Mutational analysis of an antibody Fv modelled against CutA

The target was the bacterial divalent-cation tolerance protein CutA. The site comprised its N-terminal segment, a strand and loop near the C-terminus, and the following helix.

Target sequence: MTVEPEILVLSTTPTRAEAERLGRLLVDKKLVACVNIIPQITSIFLWEDSVATEEEVLLLMKSTMGRFDDIEKLIKEHHSYSVPEIIATPILKGSREYLSWIHEVTSRTS

Starting Fv: VH: QVQLVQSGAEVRKPGASVKVSCKASGDSISFSLISWVRQAPGQGLEWMGSIIPVLGETAYAQKFQGRVTITADESTSTAYMELSSLRSEDTAIYYCARGTSWLWAFLSWGKGTLVTVSS VL: DIQMTQSPSTLSASIGDRVTITCRASEGIKDWLAWYQQKPGKAPKLLIYKASKLQSGAPSRFSGSGSGTDFTLTISSLQPDDFATYYCQQDLTNPLTFGGGTKLEIK

Here is the predicted structure of the unmutated complex.
């Protein structure tokens, strides 16, 4: 057991089918304890000096800091985008049972 | 492994205050539970209080409420414990100890700081 | 406050013995219990957390069991390095409380 914090990782995909495929794979490999999928978001961003607007799907992943590099590697390997969004923030507070569960799942080997 | 480095031994007279520091080398304490636990000579372990630095949340044992102040400086990864109105029975080794936001058991401990209160 | 009662307070045992130390909480604490080892002049060291989970670096001869109010630390085959004082601690709720300790001595 280490002192590494639990994290919320965000990523986007162009379609729900891709989000579901990535989510199942991440959970199956115990890289994340849970993925919530928000099926429709509007993304507004600068791309090649122009403002772009895209409809995307948001993945909210619950994991631990020590798993981030493996999460990133797996997403990059399976993502249709060449530069996928992958960011994390520490979970500031949560129920002790839920945070314990995140750690328990992500500490297992498949 | 993160080391917790505590300040050196202190000698105080009754009625004085003491402030002990605890620095986490090479790691942030922001999301940790940092606790202070004391041990009088030949005695057991007694929890005094804790802080979660990023939240500024403190808790104190009722026995020490009003006499102990626990603070943290996230920029230096250092926690502090100040005990006031010292009595001879406050003579003890004072440990800092580190848990997480959900596990309040102590994964690592400082080496302890001896505080001696004598007239 | 949750009182933690350890027994025995002192235990004499020989190298190779199976050793059992018990800890009772005054009210249910589920599995929010930790065990520590402390050698003279040194800080405590975490052995077991969540009643039964072995901490990294702790020898596999240590095991913890129990839930609710009754908990046990077991050393399957006592080694010379195991002569120390052992403390249980509940981490369900504040104030965090320790048992009175069990001093394990060589017979």
């Amino acid at each position: 057991m280490t002192v590494e914090p639990e994290i919320l990782v965000l990523s986007t995909t162009p379609t729900r089918a891709e989000a579901e495929r990535l989510g199942r794979l991440l959970v199956d490999k115990k890289l994340v304890a849970c993925v919530n999928i928000i099926p429709q978001i509007t993304s507004i961003f600068l791309w090649e000096d122009s403002v772009a607007t895209e409809e995307e799907v948001l993945l909210l992943m619950k994991s631990t800091m020590g798993r981030f590099d493996d999460i990133e590697k797996l997403i990059k390997e399976h993502h249709s985008y060449s530069v996928p969004e992958i960011i994390a923030t520490p979970i500031l507070k949560g129920s002790r049972e839920y945070l314990s569960w995140i750690h328990e799942v992500t500490s297992r080997t498949s | 492994q993160v080391q917790l480095v505590q300040s050196g031994a202190e000698v105080r007279k009754p009625g004085a205050s003491v402030k002990v520091s605890c620095k986490a080398s090479g790691d942030s304490i922001s999301f940790s539970l940092i606790s202070w636990v004391r041990q009088a000579p030949g005695q057991g372990l007694e929890w005094m209080g804790s802080i979660i630095p990023v939240l500024g949340e403190t808790a104190y044992a009722q026995k020490f409420q009003g006499r102990v102040t626990i603070t943290a400086d996230e920029s230096t990864s250092t926690a502090y414990m100040e005990l006031s109105s010292l009595r001879s029975e406050d003579t003890a080794i004072y440990y800092c100890a580190r848990g997480t936001s959900w596990l309040w058991a102590f994964l690592s401990w400082g080496k302890g700081t001896l505080v001696t209160v004598s007239s | 406050d949750i009182q933690m009662t350890q027994s025995p307070s002192t235990l004499s045992a020989s190298i190779g013995d199976r050793v059992t130390i018990t800890c009772r909480a005054s009210e249910g604490i589920k599995d929010w219990l930790a065990w520590y080892q402390q050698k003279p002049g040194k800080a405590p060291k975490l052995l077991i957390y969540k009643a039964s989970k072995l901490q990294s670096g702790a020898p596999s001869r240590f095991s913890g069991s129990g839930s609710g109010t009754d908990f046990t630390l077991t050393i399957s085959s006592l080694q010379p390095d195991d002569f120390a004082t052992y403390y249980c601690q509940q981490d369900l709720t504040n104030p965090l409380t320790f048992g009175g300790g069990t001093k394990l001595e060589i017979k």

All structures and outcomes came from computational predictions evaluated at the interface, and none was measured. Numbering is sequential along each chain; antibody residues carry the prefix VH or VL, and unprefixed residues belong to CutA.

In the starting model, VH CDR-H3 lay against Met1, Val3 and the helix, with VH Trp102 contacting Glu6, Arg96, Leu99, Ser100 and His103. VH Phe31 and VH Val54 covered Leu92, while salt bridges joined VH Glu57 to Lys93, VL Asp91 to Arg96 and VL Lys30 to Glu97. This design was the initial lead.

(1) Introducing VH p.Glu57Ile/VL p.Asp91Glu gave a weaker predicted binder. Isoleucine could not replace the salt bridge from VH Glu57 to Lys93 and hardly reached that residue. VL Glu91 kept the backbone hydrogen bond to Arg96 but lost the salt bridge, suggesting that side-chain length mattered as well as charge. The lead was unchanged.

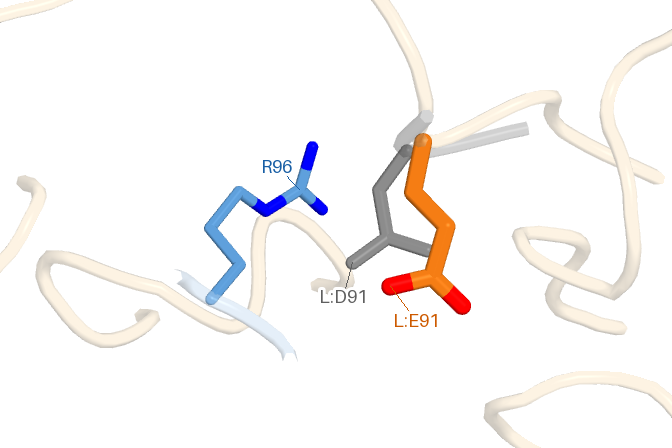
VL p.Asp91Glu beside Arg96, with the old side chain gray, the new one orange and target residues blue, as in all close-ups. These views use one predicted model apiece and draw its polar contacts as dashes; the text follows the consensus of the predictions, so the two can differ.

(2) In the modelled complex, the VH p.Trp102Asn/VL p.Lys50His variant bound far less favorably than the current lead. No reliable pose emerged. VL Lys50 had only grazed Ser100, whereas VH Trp102 had packed broadly along the helix and hydrogen-bonded to Glu6, making loss of the large indole ring the likelier cause.

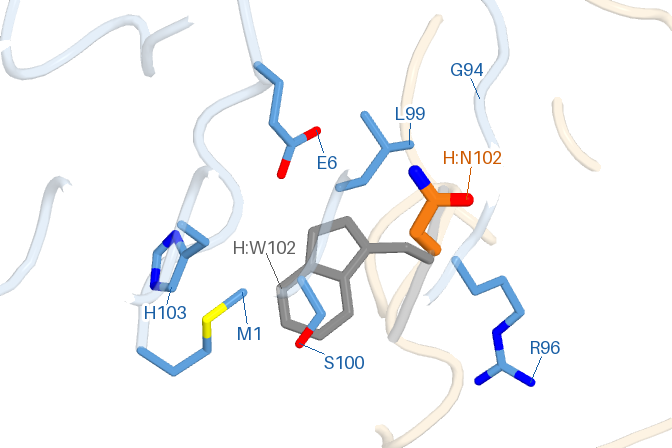
VH p.Trp102Asn, overlaid on the earlier pose, with Glu6, Arg96, Leu99, Ser100 and His103.

(3) Assessed against CutA, VH p.Phe31Ile/VL p.Lys50Arg was predicted to bind about as strongly as the current lead. VH Ile31 preserved the packing on Pro90 and Leu92, so an aliphatic side chain appeared adequate there. VL Arg50 added a hydrogen bond to Ser100, and VL Trp32 gained contact with Glu97, without net benefit. Neither mutation was kept.

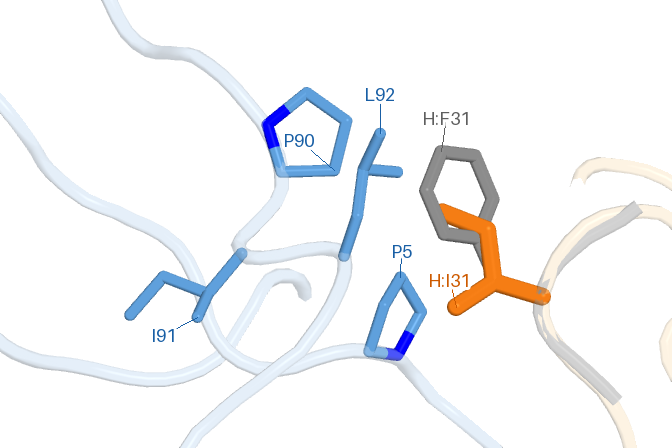
VH p.Phe31Ile near Pro5, Pro90, Ile91 and Leu92.

(4) With VH p.Ser101Lys/p.Leu107Tyr, the Fv became a stronger predicted binder. VH Ser101 had scarcely touched Glu6 and Leu99. The longer lysine formed a salt bridge with Glu6, hydrogen-bonded to the Ile91 backbone and packed on Leu92 and Leu99, using both its charged tip and its nonpolar stem. VH Tyr107 retained the packing on Met1 and Val3. VH Trp102 exchanged its hydrogen bond to Glu6 for one to His103, and some N-terminal contacts lapsed. The lysine offered the clearer explanation, although it was not tested alone. This variant became the current lead.

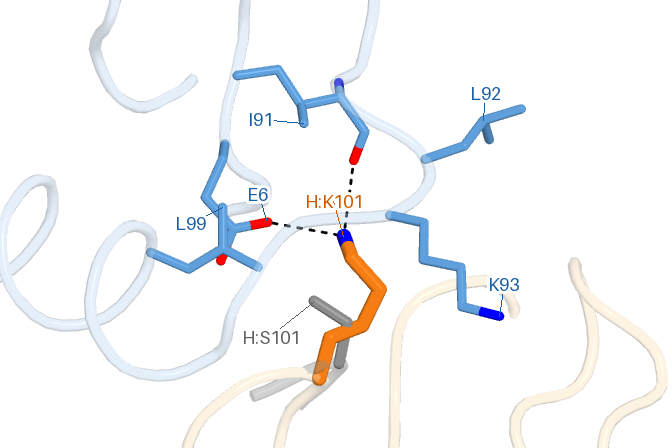
VH p.Ser101Lys with Glu6, Ile91, Leu92 and Leu99.

(5) In simulations, the VL p.Leu33Phe/p.Tyr49Trp variant was predicted to bind more favorably than the current lead. Framework residue VL Trp49 packed on Met1, as the tyrosine had, and VL position 33 made no persistent target contact before or after. A larger ring might cover the methionine better, but the contacts did not explain the gain. Both mutations were carried forward.

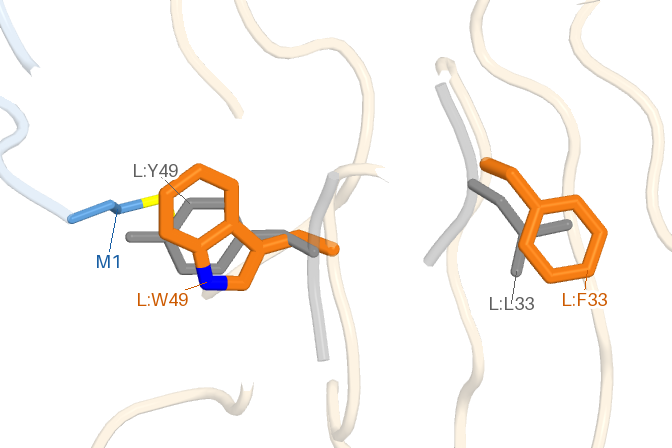
VL p.Leu33Phe/p.Tyr49Trp shown with Met1.

(6) Binding of VH p.Lys101Gln/VL p.Trp32Tyr was computed to be much weaker than that of the current lead. Neutral VH Gln101 lost the Glu6 salt bridge and moved its hydrogen bond from the backbone of Ile91 to that of Leu92. The smaller VL Tyr32 still packed on Arg96 but no longer on Glu97. Either loss could have contributed, and a restored hydrogen bond from VH Trp102 to Glu6 did not compensate.

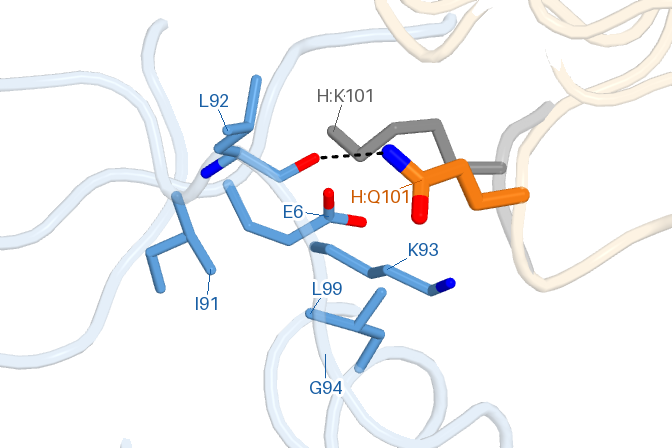
VH p.Lys101Gln with Glu6, Ile91, Leu92 and Leu99.

(7) Introducing VH p.Leu103Phe/VL p.Trp49Gln left a far weaker predicted binder. Both original residues had packed on Met1, and the variant could not be placed with confidence. A bulkier ring on one side and a polar amide on the other may have spoiled the nonpolar surface around the methionine.

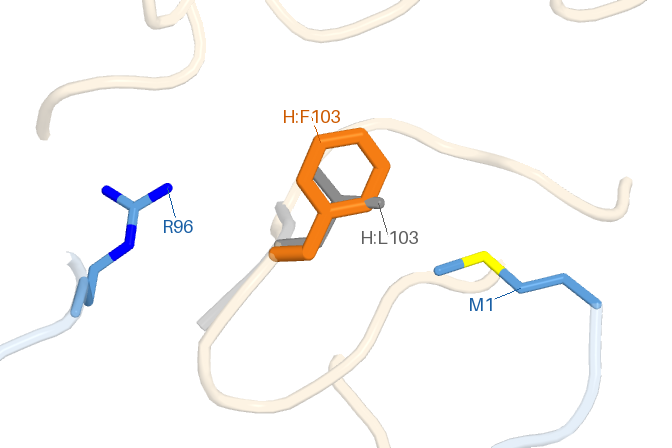
VH p.Leu103Phe near Met1 and Arg96.

(8) In the modelled complex, VL p.Asp31Asn/p.Asp91Thr bound much less favorably than the current lead. Its pose was uncertain. VL Asp31 had made no lasting contact, but VL Asp91 had formed a salt bridge with Arg96 that threonine could not supply. Removing both negative charges plausibly reduced attraction to this arginine.

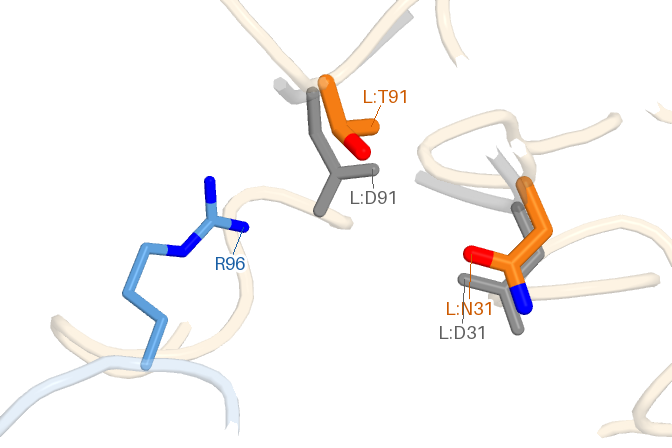
VL p.Asp31Asn/p.Asp91Thr, overlaid on the earlier pose, with Arg96.

(9) The VH p.Lys101Tyr/p.Trp102Phe variant was predicted to bind far less strongly than the current lead. VH Tyr101 kept the Ile91 backbone contact but offered Glu6 only a hydrogen bond in place of a salt bridge. VH Phe102 stayed against the helix but, being smaller and lacking the indole NH, lost packing on Arg96 and the hydrogen bond to His103. The salt bridge from VL Asp91 to Arg96 also disappeared. Aromatic bulk alone thus seemed insufficient at this pair of positions.

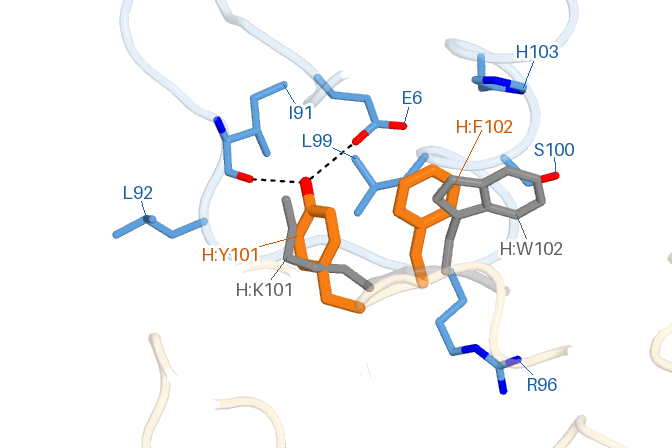
VH p.Lys101Tyr/p.Trp102Phe with Glu6, Ile91, Leu92, Arg96, Leu99 and His103.

(10) With VL p.Leu92Asp/p.Asn94Asp, the Fv became a stronger predicted binder. VL Asp92 lost the leucine's backbone hydrogen bond to Arg96 and only brushed that residue, while VL position 94 remained without a stable contact. VH Trp102 regained its hydrogen bond to Glu6. Added negative charge near Arg96 may have helped at a distance, but the mutated residues' direct contacts did not account for the result. This variant became the current lead.

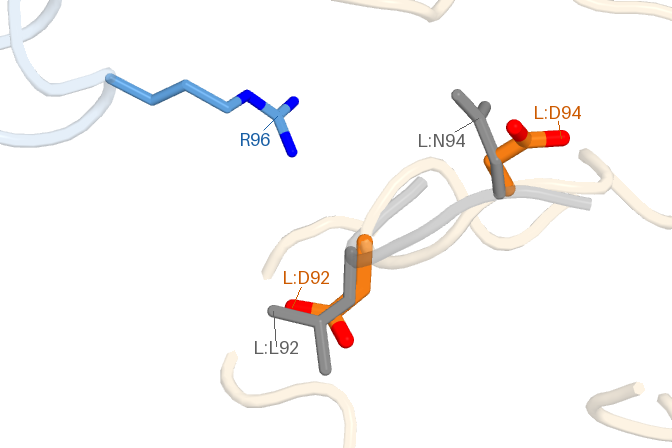
VL p.Leu92Asp/p.Asn94Asp near Arg96.

(11) In simulations, VH p.Glu57Trp/VL p.Trp32Asp was predicted to bind far less favorably than the current lead. No dependable pose was obtained. The mutations removed the acidic partner of Lys93 and the ring that had covered Arg96 and Glu97. A carboxylate at VL position 32 might also have been repelled by Glu97.

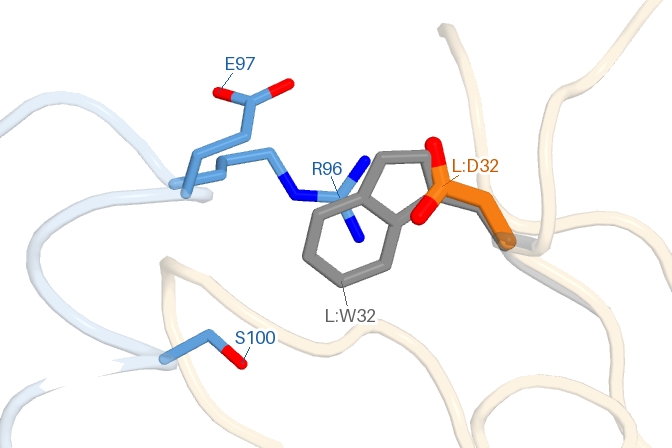
VL p.Trp32Asp, overlaid on the earlier pose, with Arg96, Glu97 and Ser100.

(12) Binding of VH p.Tyr107Ile/VL p.Asp92Arg was computed to be weaker than that of the current lead. VH Ile107 kept contact with Met1 but lost Val3, which VH Arg98 now touched. VL Arg92 restored the backbone hydrogen bond to Arg96, yet brought positive charge near that arginine. Reduced packing, repulsion or both could have been responsible.

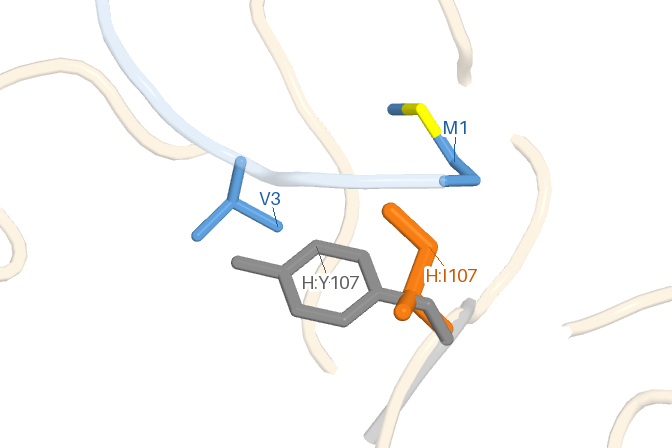
VH p.Tyr107Ile with Met1 and Val3.

(13) Introducing VH p.Thr100Arg/VL p.Asp92Ser gave a much weaker predicted binder. VH Thr100 had packed on Val3, whereas the long, charged arginine only skimmed Met1, Thr2 and Val3. VH Leu103 and VH Tyr107 both lost Met1, suggesting disrupted N-terminal packing. VL Ser92 recovered the backbone hydrogen bond to Arg96 but removed a negative charge.

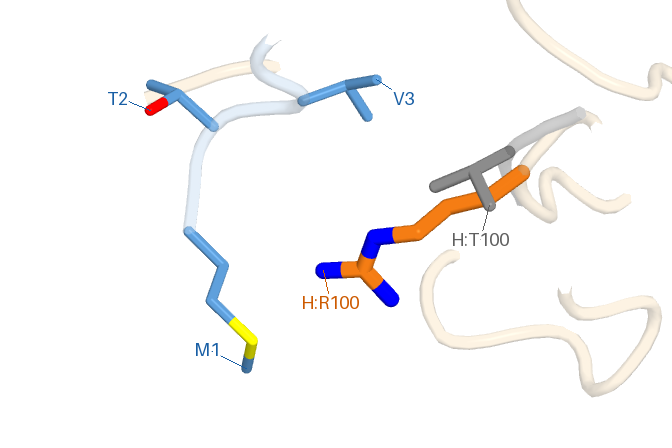
VH p.Thr100Arg with Met1, Thr2 and Val3.

(14) In the modelled complex, VH p.Val54Thr/p.Tyr107Trp bound far less favorably than the current lead. Threonine, similar in shape to valine but more polar, largely lost contact with Leu92. VH Trp107 packed on Val3 but not Met1, so the larger ring covered less of the N-terminus. The two effects were not separated.

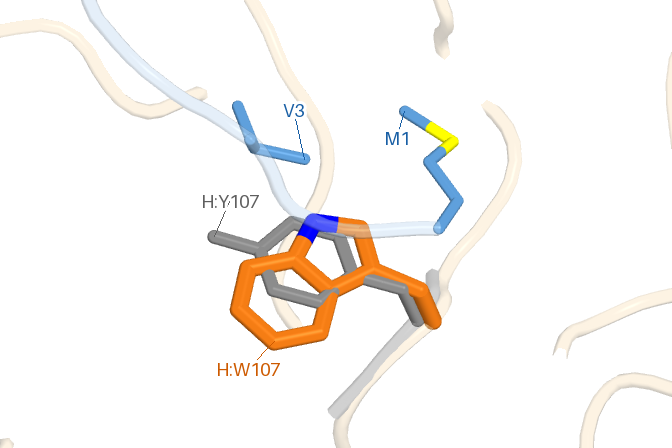
VH p.Tyr107Trp with Met1 and Val3.

(15) The VH p.Tyr107Asp/VL p.Asp91Thr variant was predicted to bind much less strongly than the current lead. VH Asp107 lost Val3 and placed a charge against nonpolar Met1. VL Thr91 kept the backbone hydrogen bond to Arg96 but not the salt bridge. A pose was retained here, suggesting that this threonine did not by itself explain the uncertain pose of variant 8.

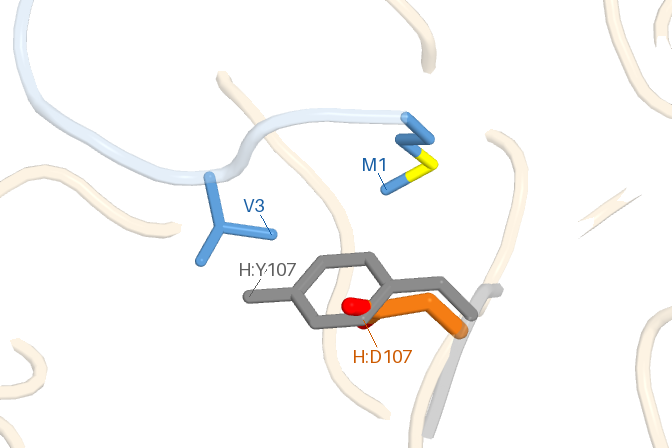
VH p.Tyr107Asp with Met1 and Val3.

Variant 10 was the best design overall, combining VH p.Ser101Lys/p.Leu107Tyr with VL p.Leu33Phe/p.Tyr49Trp/p.Leu92Asp/p.Asn94Asp. Its interface was modelled confidently, and its predicted binding was far better than that of the starting Fv.

Final Fv: VH: QVQLVQSGAEVRKPGASVKVSCKASGDSISFSLISWVRQAPGQGLEWMGSIIPVLGETAYAQKFQGRVTITADESTSTAYMELSSLRSEDTAIYYCARGTKWLWAFYSWGKGTLVTVSS VL: DIQMTQSPSTLSASIGDRVTITCRASEGIKDWFAWYQQKPGKAPKLLIWKASKLQSGAPSRFSGSGSGTDFTLTISSLQPDDFATYYCQQDDTDPLTFGGGTKLEIK

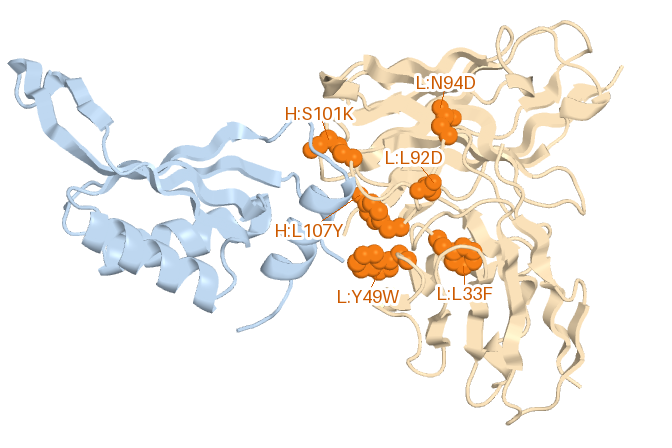
The final complex, with CutA pale blue, the Fv pale orange and side chains differing from the start as orange spheres.

Because mutations were made in pairs, preferences at individual positions remained inferences. The predictions favored a core of lysine at VH 101, reaching Glu6 and the Ile91 backbone, and tryptophan at VH 102, lying along the helix. Around Arg96 they favored aspartate at VL 91, tryptophan at VL 32 and, more tentatively, further acidic residues at VL 92 and 94. Lys93 was best served by glutamate at VH 57.

Nonpolar patches called for fitted hydrophobic side chains: valine at VH 54 and phenylalanine or isoleucine at VH 31 for Leu92, and leucine at VH 103, tryptophan at VL 49 and tyrosine at VH 107 for the N-terminus, with compact threonine at VH 100 against Val3. The predictions disfavored breaking the salt bridges to Glu6, Lys93 or Arg96, shrinking the tryptophans along the helix, and putting charge or ill-fitting bulk against Met1 and Val3.